# Packing onto a lysine-lined helix: a nanobody against an A/B barrel domain

The target is a stress-response A/B barrel domain-containing protein from Litoribrevibacter, and the binder is a nanobody. The chosen site poses a mixed chemical problem. One side is a helix whose exposed face carries lysines around a leucine. Next to it lies a loop with a methionine and a glycine, followed by a strand where an acidic residue sits between a valine and a lysine. A binder has to cover the greasy patches without stranding the charges around them. Nobody has measured binding for any of these designs: structures and affinity rankings alike were computed, and are predictions.

Residues are numbered sequentially along each chain, not by an antibody numbering scheme.

Target sequence: MKKLMLILVMSCFGAGCANWPEASNQALNQTSVERAPKEEMKGRVQHVVLIWFKSDVSEQYIKKVTDETKQLTHIPGVITVNAGQAIPSDRPMVDDSFDLGVTMTFDSVADMKAYVNHPEHKAFLKRYIMGKVEKLSIFDFQ

Starting nanobody sequence: QVQLVESGGGLVQAGGSLRLSCAASGSIGSIFEMGWYRQAPGKQRELVAAIDFLGDITYADSVKGRFTLSRDNAKNTVYLQMNSLKPEDTAVYYCNVLSRGGYWGQGTQVTVSS

Computed backbone of the complex, before any changes:
Amino acid sequence: MKKLMLILVMSCFGAGCANWPEASNQALNQTSVERAPKEEMKGRVQHVVLIWFKSDVSEQYIKKVTDETKQLTHIPGVITVNAGQAIPSDRPMVDDSFDLGVTMTFDSVADMKAYVNHPEHKAFLKRYIMGKVEKLSIFDFQ
Amino acid sequence: QVQLVESGGGLVQAGGSLRLSCAASGSIGSIFEMGWYRQAPGKQRELVAAIDFLGDITYADSVKGRFTLSRDNAKNTVYLQMNSLKPEDTAVYYCNVLSRGGYWGQGTQVTVSS
């Protein structure tokens, strides 16, 4: 798994210590890793999408779209993506009638709006969503 | 409540043109997609053309180059210019609006005679 990670640089090589030649005045990307503040969950935007597909759309197609939805995590500003089908329920208050549920998180409303306008998101909509959807419900909160 | 007002259908000879109009009014909210579907007798309803909230238009392959969808954002209205009409374009044409709910017009008949 490749993530953008902080690179820890080993310290001190010989500058002012033993006779190690410091081969370069590349001294010294000493990356000072200050401890980042712990991320507060209350500030993140939750973007929830419930999708009802048109009746001629197959279950196999819906599962394919579910898998492709997870790839949206590669769009800048998207922190998490989760996607899946409704869990059947006997509880009358539970709406289990949707075909695909999606949750995404962002650091800010601005990041969510940038996602909405992003070319890769537009391409996803055109490829998988346009003309396929009967009903759509979106809920955003933080 | 959303109301859809459709107009512009009718009878036309093959090779002719028609222009459909659909105006959406009421508590519409943000429109995700707006456009036209059609249903010929004995067939499933199919997409003809739709425009999304980013202004991108999708056409069915069978109408590309002959039909043009346009939108008047100030009036929440879409227009379907149908040129070079063929008998196989005969159908009931339905306006469809996808916003926070899904809404259908009552349909307008288009009949293309040979």
């Amino acid at each position: 798994m490749k993530k953008l990670m902080l690179i820890l640089v080993m310290s001190c090589f010989g500058a002012g210590c033993a006779n190690w030649p410091e081969a370069s005045n590349q001294a010294l990307n000493q990356t000072s890793v200050e401890r980042a503040p712990k991320e507060e969950m209350k500030g993140r935007v939750q973007h929830v999408v419930l999708i009802w597909f048109k009746s001629d759309v197959s279950e196999q197609y819906i599962k394919k779209v579910t898998d492709e939805t997870k790839q949206l995590t590669h769009i800048p500003g998207v922190i998490t993506v989760n996607a899946g089908q409704a869990i059947p329920s006997d509880r009358p208050m539970v709406d289990d009638s949707f075909d695909l549920g999606v949750t995404m998180t962002f650091d800010s409303v601005a990041d969510m709006k940038a996602y909405v306008n992003h070319p890769e998101h537009k391409a996803f909509l055109k490829r998988y969503i346009m003309g396929k959807v009967e009903k759509l419900s979106i809920f955003d909160f933080q | 409540q959303v109301q859809l007002v459709e107009s512009g259908g009718g009878l036309v000879q093959a090779g002719g043109s028609l222009r459909l109009s659909c105006a959406a009014s009421g508590s519409i909210g943000s429109i995700f997609e707006m456009g036209w579907y059609r249903q010929a007798p004995g067939k499933q309803r199919e997409l003809v053309a739709a425009i999304d909230f980013l202004g991108d238009i999708t056409y069915a392959d069978s109408v590309k180059g002959r039909f043009t969808l346009s939108r008047d954002n100030a009036k929440n209205t879409v227009y379907l210019q149908m040129n070079s009409l063929k008998p196989e374009d005969t159908a009931v044409y339905y306006c469809n609006v996808l916003s926070r709910g899904g809404y259908w017009g009552q349909g307008t008949q288009v009949t293309v005679s040979s």

In the starting model, the binder's CDR1 placed F32 against L125 and I129 of the target, and E33 against M130. In CDR2, D52 also lay on M130, F53 covered L125, and L54 rested on K122. L98 in CDR3 packed against V133 and K135. From the framework, Y37 contacted K54 and W104 hydrogen-bonded to E134.

## The CDR2 tip and the CDR3 loop

The first mutant combined L54I with R100L. In the parent sequence, the binder's L54 packed on K122 of the target's helix, while R100 in CDR3 made only marginal contact with L136. Compared with the parent sequence, the double mutant was predicted to reduce affinity for the target, and neither substitution was kept. The model gave no dependable placement for either new side chain, so the contacts do not explain the loss, and it cannot be divided between the two changes.

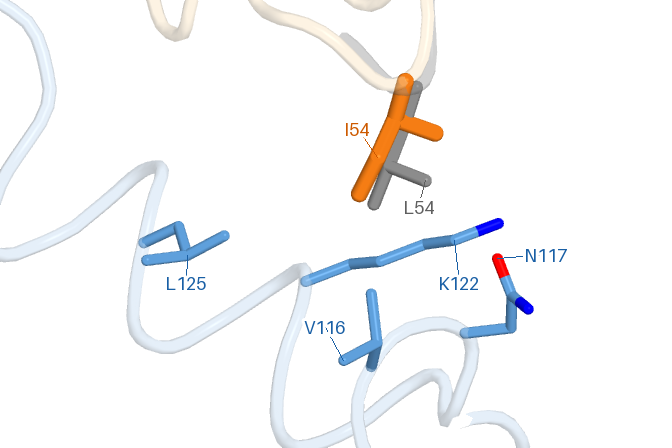
Close-up of L54I near K122 and L125 of the target, with the old side chain in gray, the new one in orange and the target's residues in blue. Each close-up shows one of several predicted models, with close polar atoms joined by dashes; a bond that most other predictions lack is treated as absent in the text.

The next mutant carried L98G. L98 sat in CDR3 and packed against V133 and K135, where the loop meets the strand. The complex between the target and the L98G variant was predicted to bind much less tightly than the parent sequence, which therefore stood unchanged. The pose was not reliable enough to read new contacts from. A likely reason is simply that glycine has no side chain with which to replace leucine's hydrophobic cover.

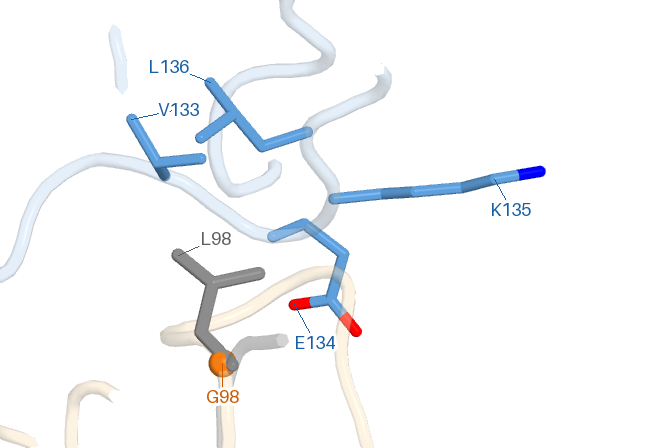
L98G laid onto the earlier design's pose, with V133, E134, K135 and L136 of the target.

G102V came next, also in CDR3. The parent's G102 only grazed E134 of the target. Predicted status of G102V: affinity diminished versus the parent sequence, which was retained. Again the modelled pose was too uncertain to show what V102 touched. One possibility is that this spot, occupied by the smallest residue, had little tolerance for a bulkier one.

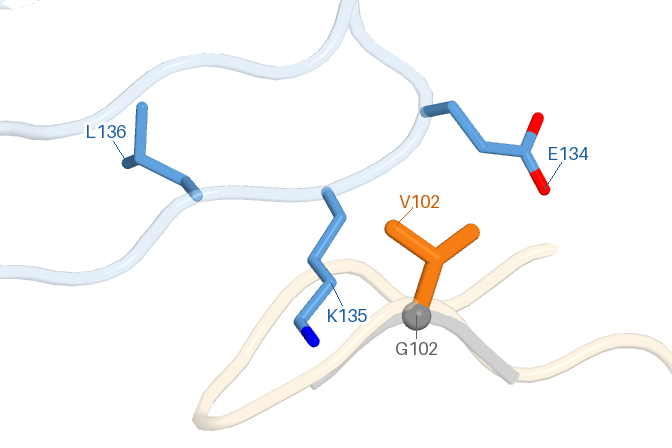
G102V laid onto the earlier design's pose, with E134, K135 and L136 of the target.

## The CDR2 face over the helix and M130

Attention moved to CDR2 with D52F. The aspartate had packed on M130 but reached nothing else on the target. The predicted affinity of the D52F variant, set against the parent sequence, came out ahead, so F52 was carried into every later mutant unless it was itself replaced. In the model, F52 packed on L125 and K126 as well as M130, and the binder's D56 now contacted M130 too. The likely reason is that a large aromatic ring suits leucine, methionine and the hydrocarbon part of a lysine better than a short, charged side chain does.

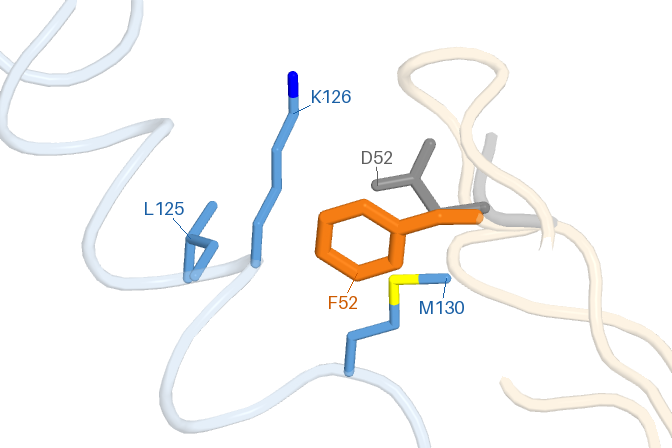
Close-up of D52F, with L125, K126 and M130 of the target.

T58M was then introduced into this new parent. T58, toward the far end of CDR2, packed on M130. The substitution was predicted to leave the nanobody a much weaker binder, and T58 was restored. No trustworthy pose emerged for M58, so the contacts offer no explanation. On paper, methionine against methionine looks compatible, which makes the result a useful caution.

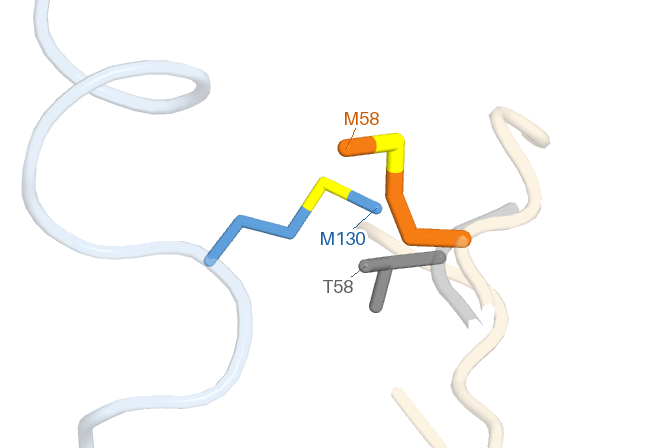
T58M laid onto the earlier design's pose, with M130 of the target.

The following mutant changed two CDR2 positions, F52H and D56F. In the parent, F52 covered L125, K126 and M130, while D56 packed on K126 and M130 and formed a salt bridge with K126. Introduce this pair and what you get, by prediction, is a decline in binding; both positions reverted. H52 kept L125 and M130 but lost K126. F56 touched K122, L125, K126 and M130, yet could not form the salt bridge. F53 also left L125, and T58 left M130. The lost charge pairing and the smaller, more polar ring may both have contributed, but this mutant could not separate them.

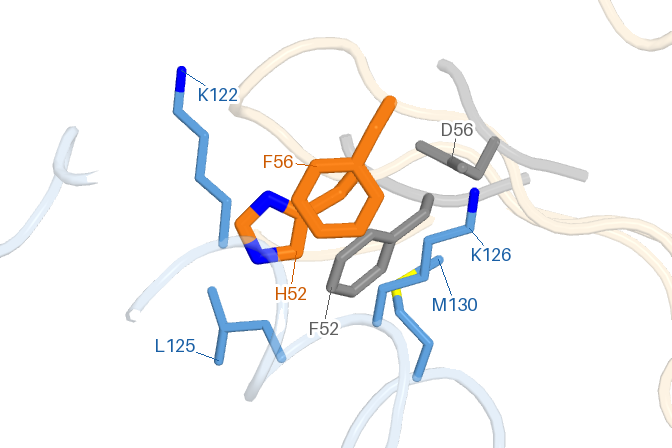
Close-up of F52H and D56F, with K122, L125, K126 and M130 of the target.

## The CDR3 glycine and the aromatic at position 52

G102R returned to the CDR3 glycine, which in the current parent skimmed E134 and K135. Compared with the parent sequence, G102R was predicted to reduce affinity for the target, and the glycine stayed. R102 hydrogen-bonded to the backbone of V133 but brought its positive charge close to that of K54, and the whole pose shifted. E33 lost its hydrogen bond to the backbone of G131, F52 lost K126 and D56 lost M130. Repulsion between like charges, together with the disturbed CDR2 contacts, probably outweighed the new bond.

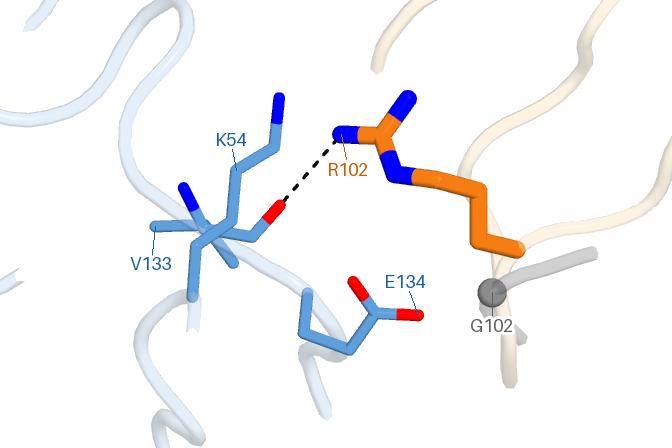
Close-up of G102R, with K54, V133 and E134 of the target.

F52T tested a small, polar side chain in place of the phenylalanine that spanned L125, K126 and M130. The complex between the target and the F52T variant was predicted to bind less tightly than the parent sequence, so F52 remained. T52 held on to M130 alone; F53 came away from L125, and W104 lost its packing on E134. Threonine is probably too small to cover the patch that the aromatic ring had filled.

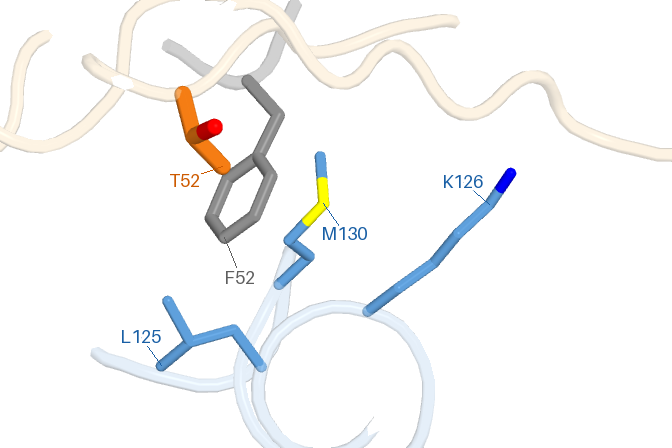
Close-up of F52T, with L125, K126 and M130 of the target.

Another double mutant put tyrosine at both CDR2 positions: F52Y with D56Y. It replaced the phenylalanine over L125, K126 and M130, and the aspartate paired with K126. Predicted status of F52Y with D56Y: affinity greatly diminished versus the parent sequence, which was left intact. Neither tyrosine could be placed with confidence. Loss of the negative charge at position 56 is a plausible contributor, but the two changes were not separated.

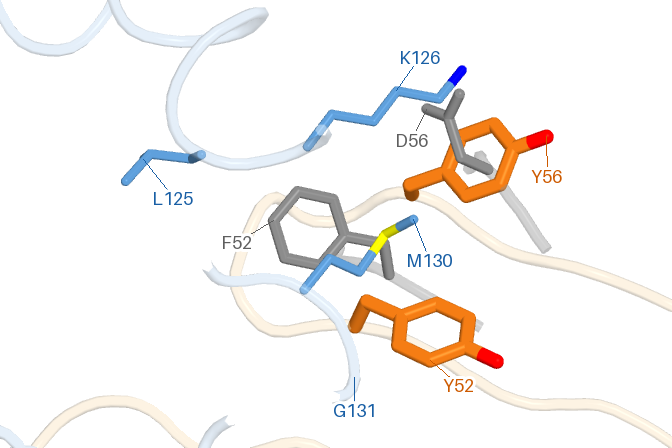
Close-up of F52Y and D56Y, with L125, K126, M130 and G131 of the target.

F52H was then tried alone, with D56 left in place, against the same three-residue patch of L125, K126 and M130. The predicted affinity of the F52H variant, set against the parent sequence, came out behind, and phenylalanine was kept. The histidine still packed on L125 and M130 but not on K126. F53 lost L125, while D56 lost both M130 and its salt bridge with K126. A smaller, more polar ring probably covers this patch less well. The result also shows that histidine at 52 was enough to cost predicted affinity without any change at 56.

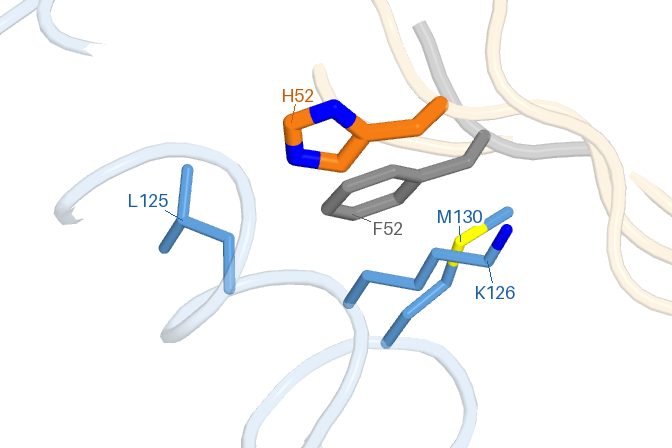
Close-up of F52H, with L125, K126 and M130 of the target.

## CDR1 and the far end of CDR2

Here T58M reappeared, now joined by S30F. The CDR1 residue S30 had no steady contact with the target, and T58 packed on M130. Together, S30F and T58M were predicted to leave the nanobody a stronger binder, and both joined F52 in the parent sequence. M58 now packed on G131 as well as M130, a reasonable match for a flexible, hydrophobic side chain. F30, however, still made no steady contact. Since T58M alone had fared much worse on the same background, the benefit depended on the combination, and the contacts do not show how F30 helped.

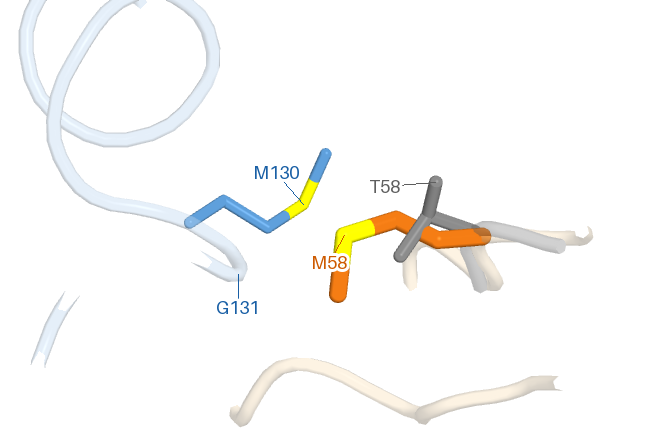
Close-up of T58M, with M130 and G131 of the target.

## The CDR3 turn beside the strand

G101E placed an acid next to the glycine examined earlier. G101 had only brushed against E134 and K135. Introduce G101E and what you get, by prediction, is a steep decline in binding; the glycine was retained. The pose was too uncertain to assign contacts to E101. One plausible reason is that the turn relied on glycine's small size and flexibility.

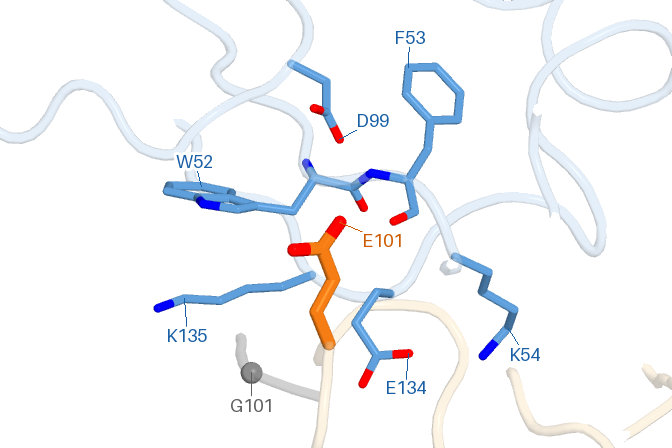
G101E laid onto the earlier design's pose, with target residues including K54, E134 and K135.

The next mutant paired F52Y with G102R. F52 still packed on L125, K126 and M130, and G102 still lay lightly against E134 and K135. Compared with the parent sequence, the pair was predicted to reduce affinity for the target sharply, and neither was adopted. Y52 packed on M130 and G131 and hydrogen-bonded to the backbone of G131, but lost L125 and K126. R102 packed on E134, formed a salt bridge with it and hydrogen-bonded to the backbone of V133, yet again sat near K54's like charge. The pose shifted, costing E33 its hydrogen bond to G131's backbone, Y37 its packing on K54 and N96 its hydrogen bond to K54. The new polar contacts probably did not repay those losses, though the two substitutions cannot be judged separately here.

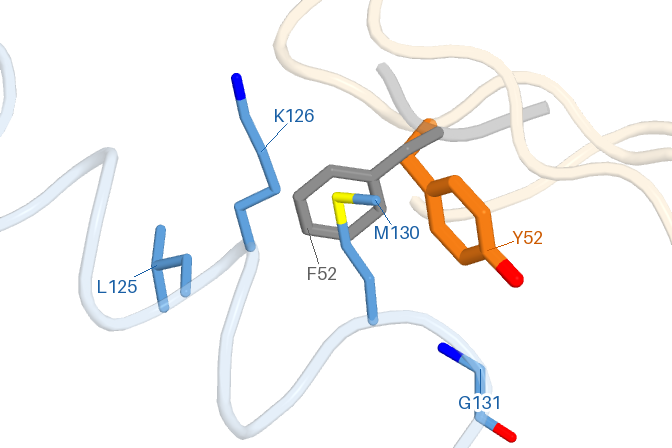
Close-up of F52Y, with L125, K126, M130 and G131 of the target.

G101L put a greasy side chain where the glycine had barely met E134 and K135. The complex between the target and the G101L variant was predicted to bind far less tightly than the parent sequence, so G101 stayed. No dependable pose was found. Because leucine is uncharged, charge alone cannot account for the losses at this position; the need for a small, flexible residue remains the simpler inference.

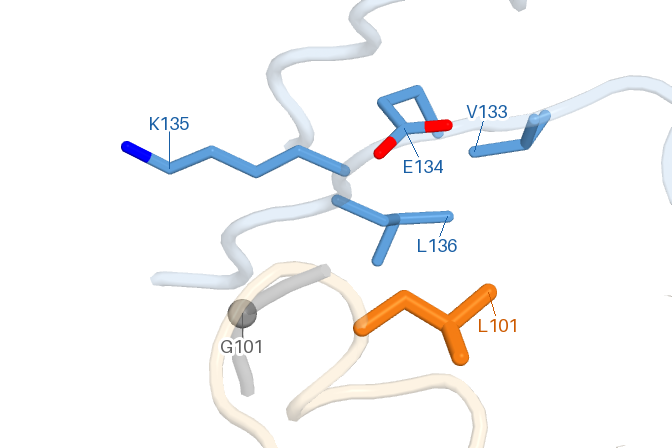
Close-up of G101L, with V133, E134, K135 and L136 of the target.

## The acidic position in CDR2

D56L removed the aspartate that packed on K126 and M130 and formed a salt bridge with K126. Predicted status of D56L: affinity greatly diminished versus the parent sequence, and D56 was kept. L56 packed on K122 and M130. M58 gained K126 but lost G131, W104 gained packing on K54, and G102's backbone hydrogen-bonded with that of E134. Against this, F52 and L54 both lost K126. Leucine cannot pair with a lysine's charge, which is the likeliest reason that the new contacts did not compensate.

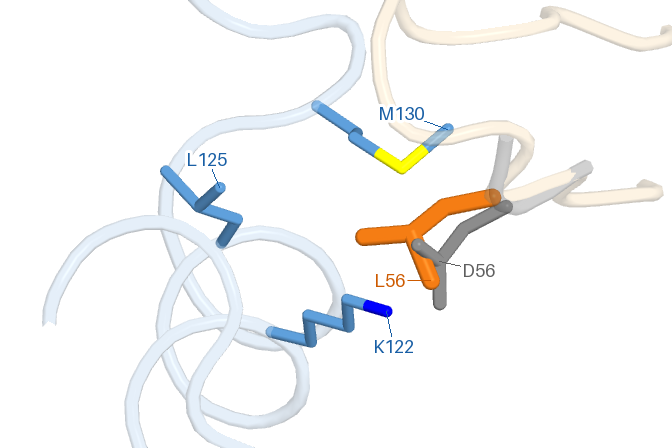
Close-up of D56L, with the old binder laid onto the new pose and K122, L125 and M130 of the target.

## What this target wants from a binder

The overall best design was the parent sequence carrying S30F, D52F and T58M, with a large predicted gain in affinity over the starting nanobody. Its modelled interface is only moderately certain.

Final nanobody sequence: QVQLVESGGGLVQAGGSLRLSCAASGSIGFIFEMGWYRQAPGKQRELVAAIFFLGDIMYADSVKGRFTLSRDNAKNTVYLQMNSLKPEDTAVYYCNVLSRGGYWGQGTQVTVSS

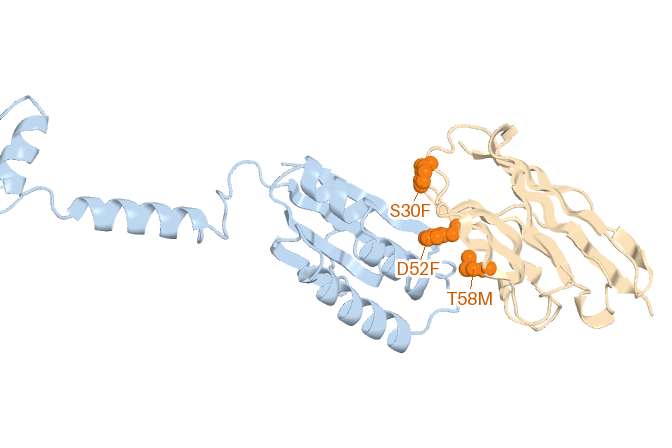
The whole final complex, with the target in pale blue, the binder in pale orange and the side chains that differ from the start as orange spheres.

The predictions favor a CDR2 that is greasy where it meets L125 and M130, and acidic where it meets K126. Position 52 carries much of this: phenylalanine outranked aspartate, threonine and histidine in direct comparisons, while tyrosine lost only in pairs, so its own effect is unknown. Position 56 is best left as aspartate, paired with K126. Leucine there was costly by itself; phenylalanine and tyrosine were tried only alongside changes at 52. Methionine at 58 is favored only together with phenylalanine at 30, for reasons the contacts leave open.

In CDR3, L98 appears to supply needed hydrophobic cover over V133 and K135, although glycine was its only tested replacement. Positions 101 and 102 favor glycine: every larger side chain tried there was predicted to weaken binding. An arginine at 102 also risks crowding K54 with like charge. The contacts from E33, Y37, N96 and W104 are worth preserving as a precaution, since none of those residues was itself varied.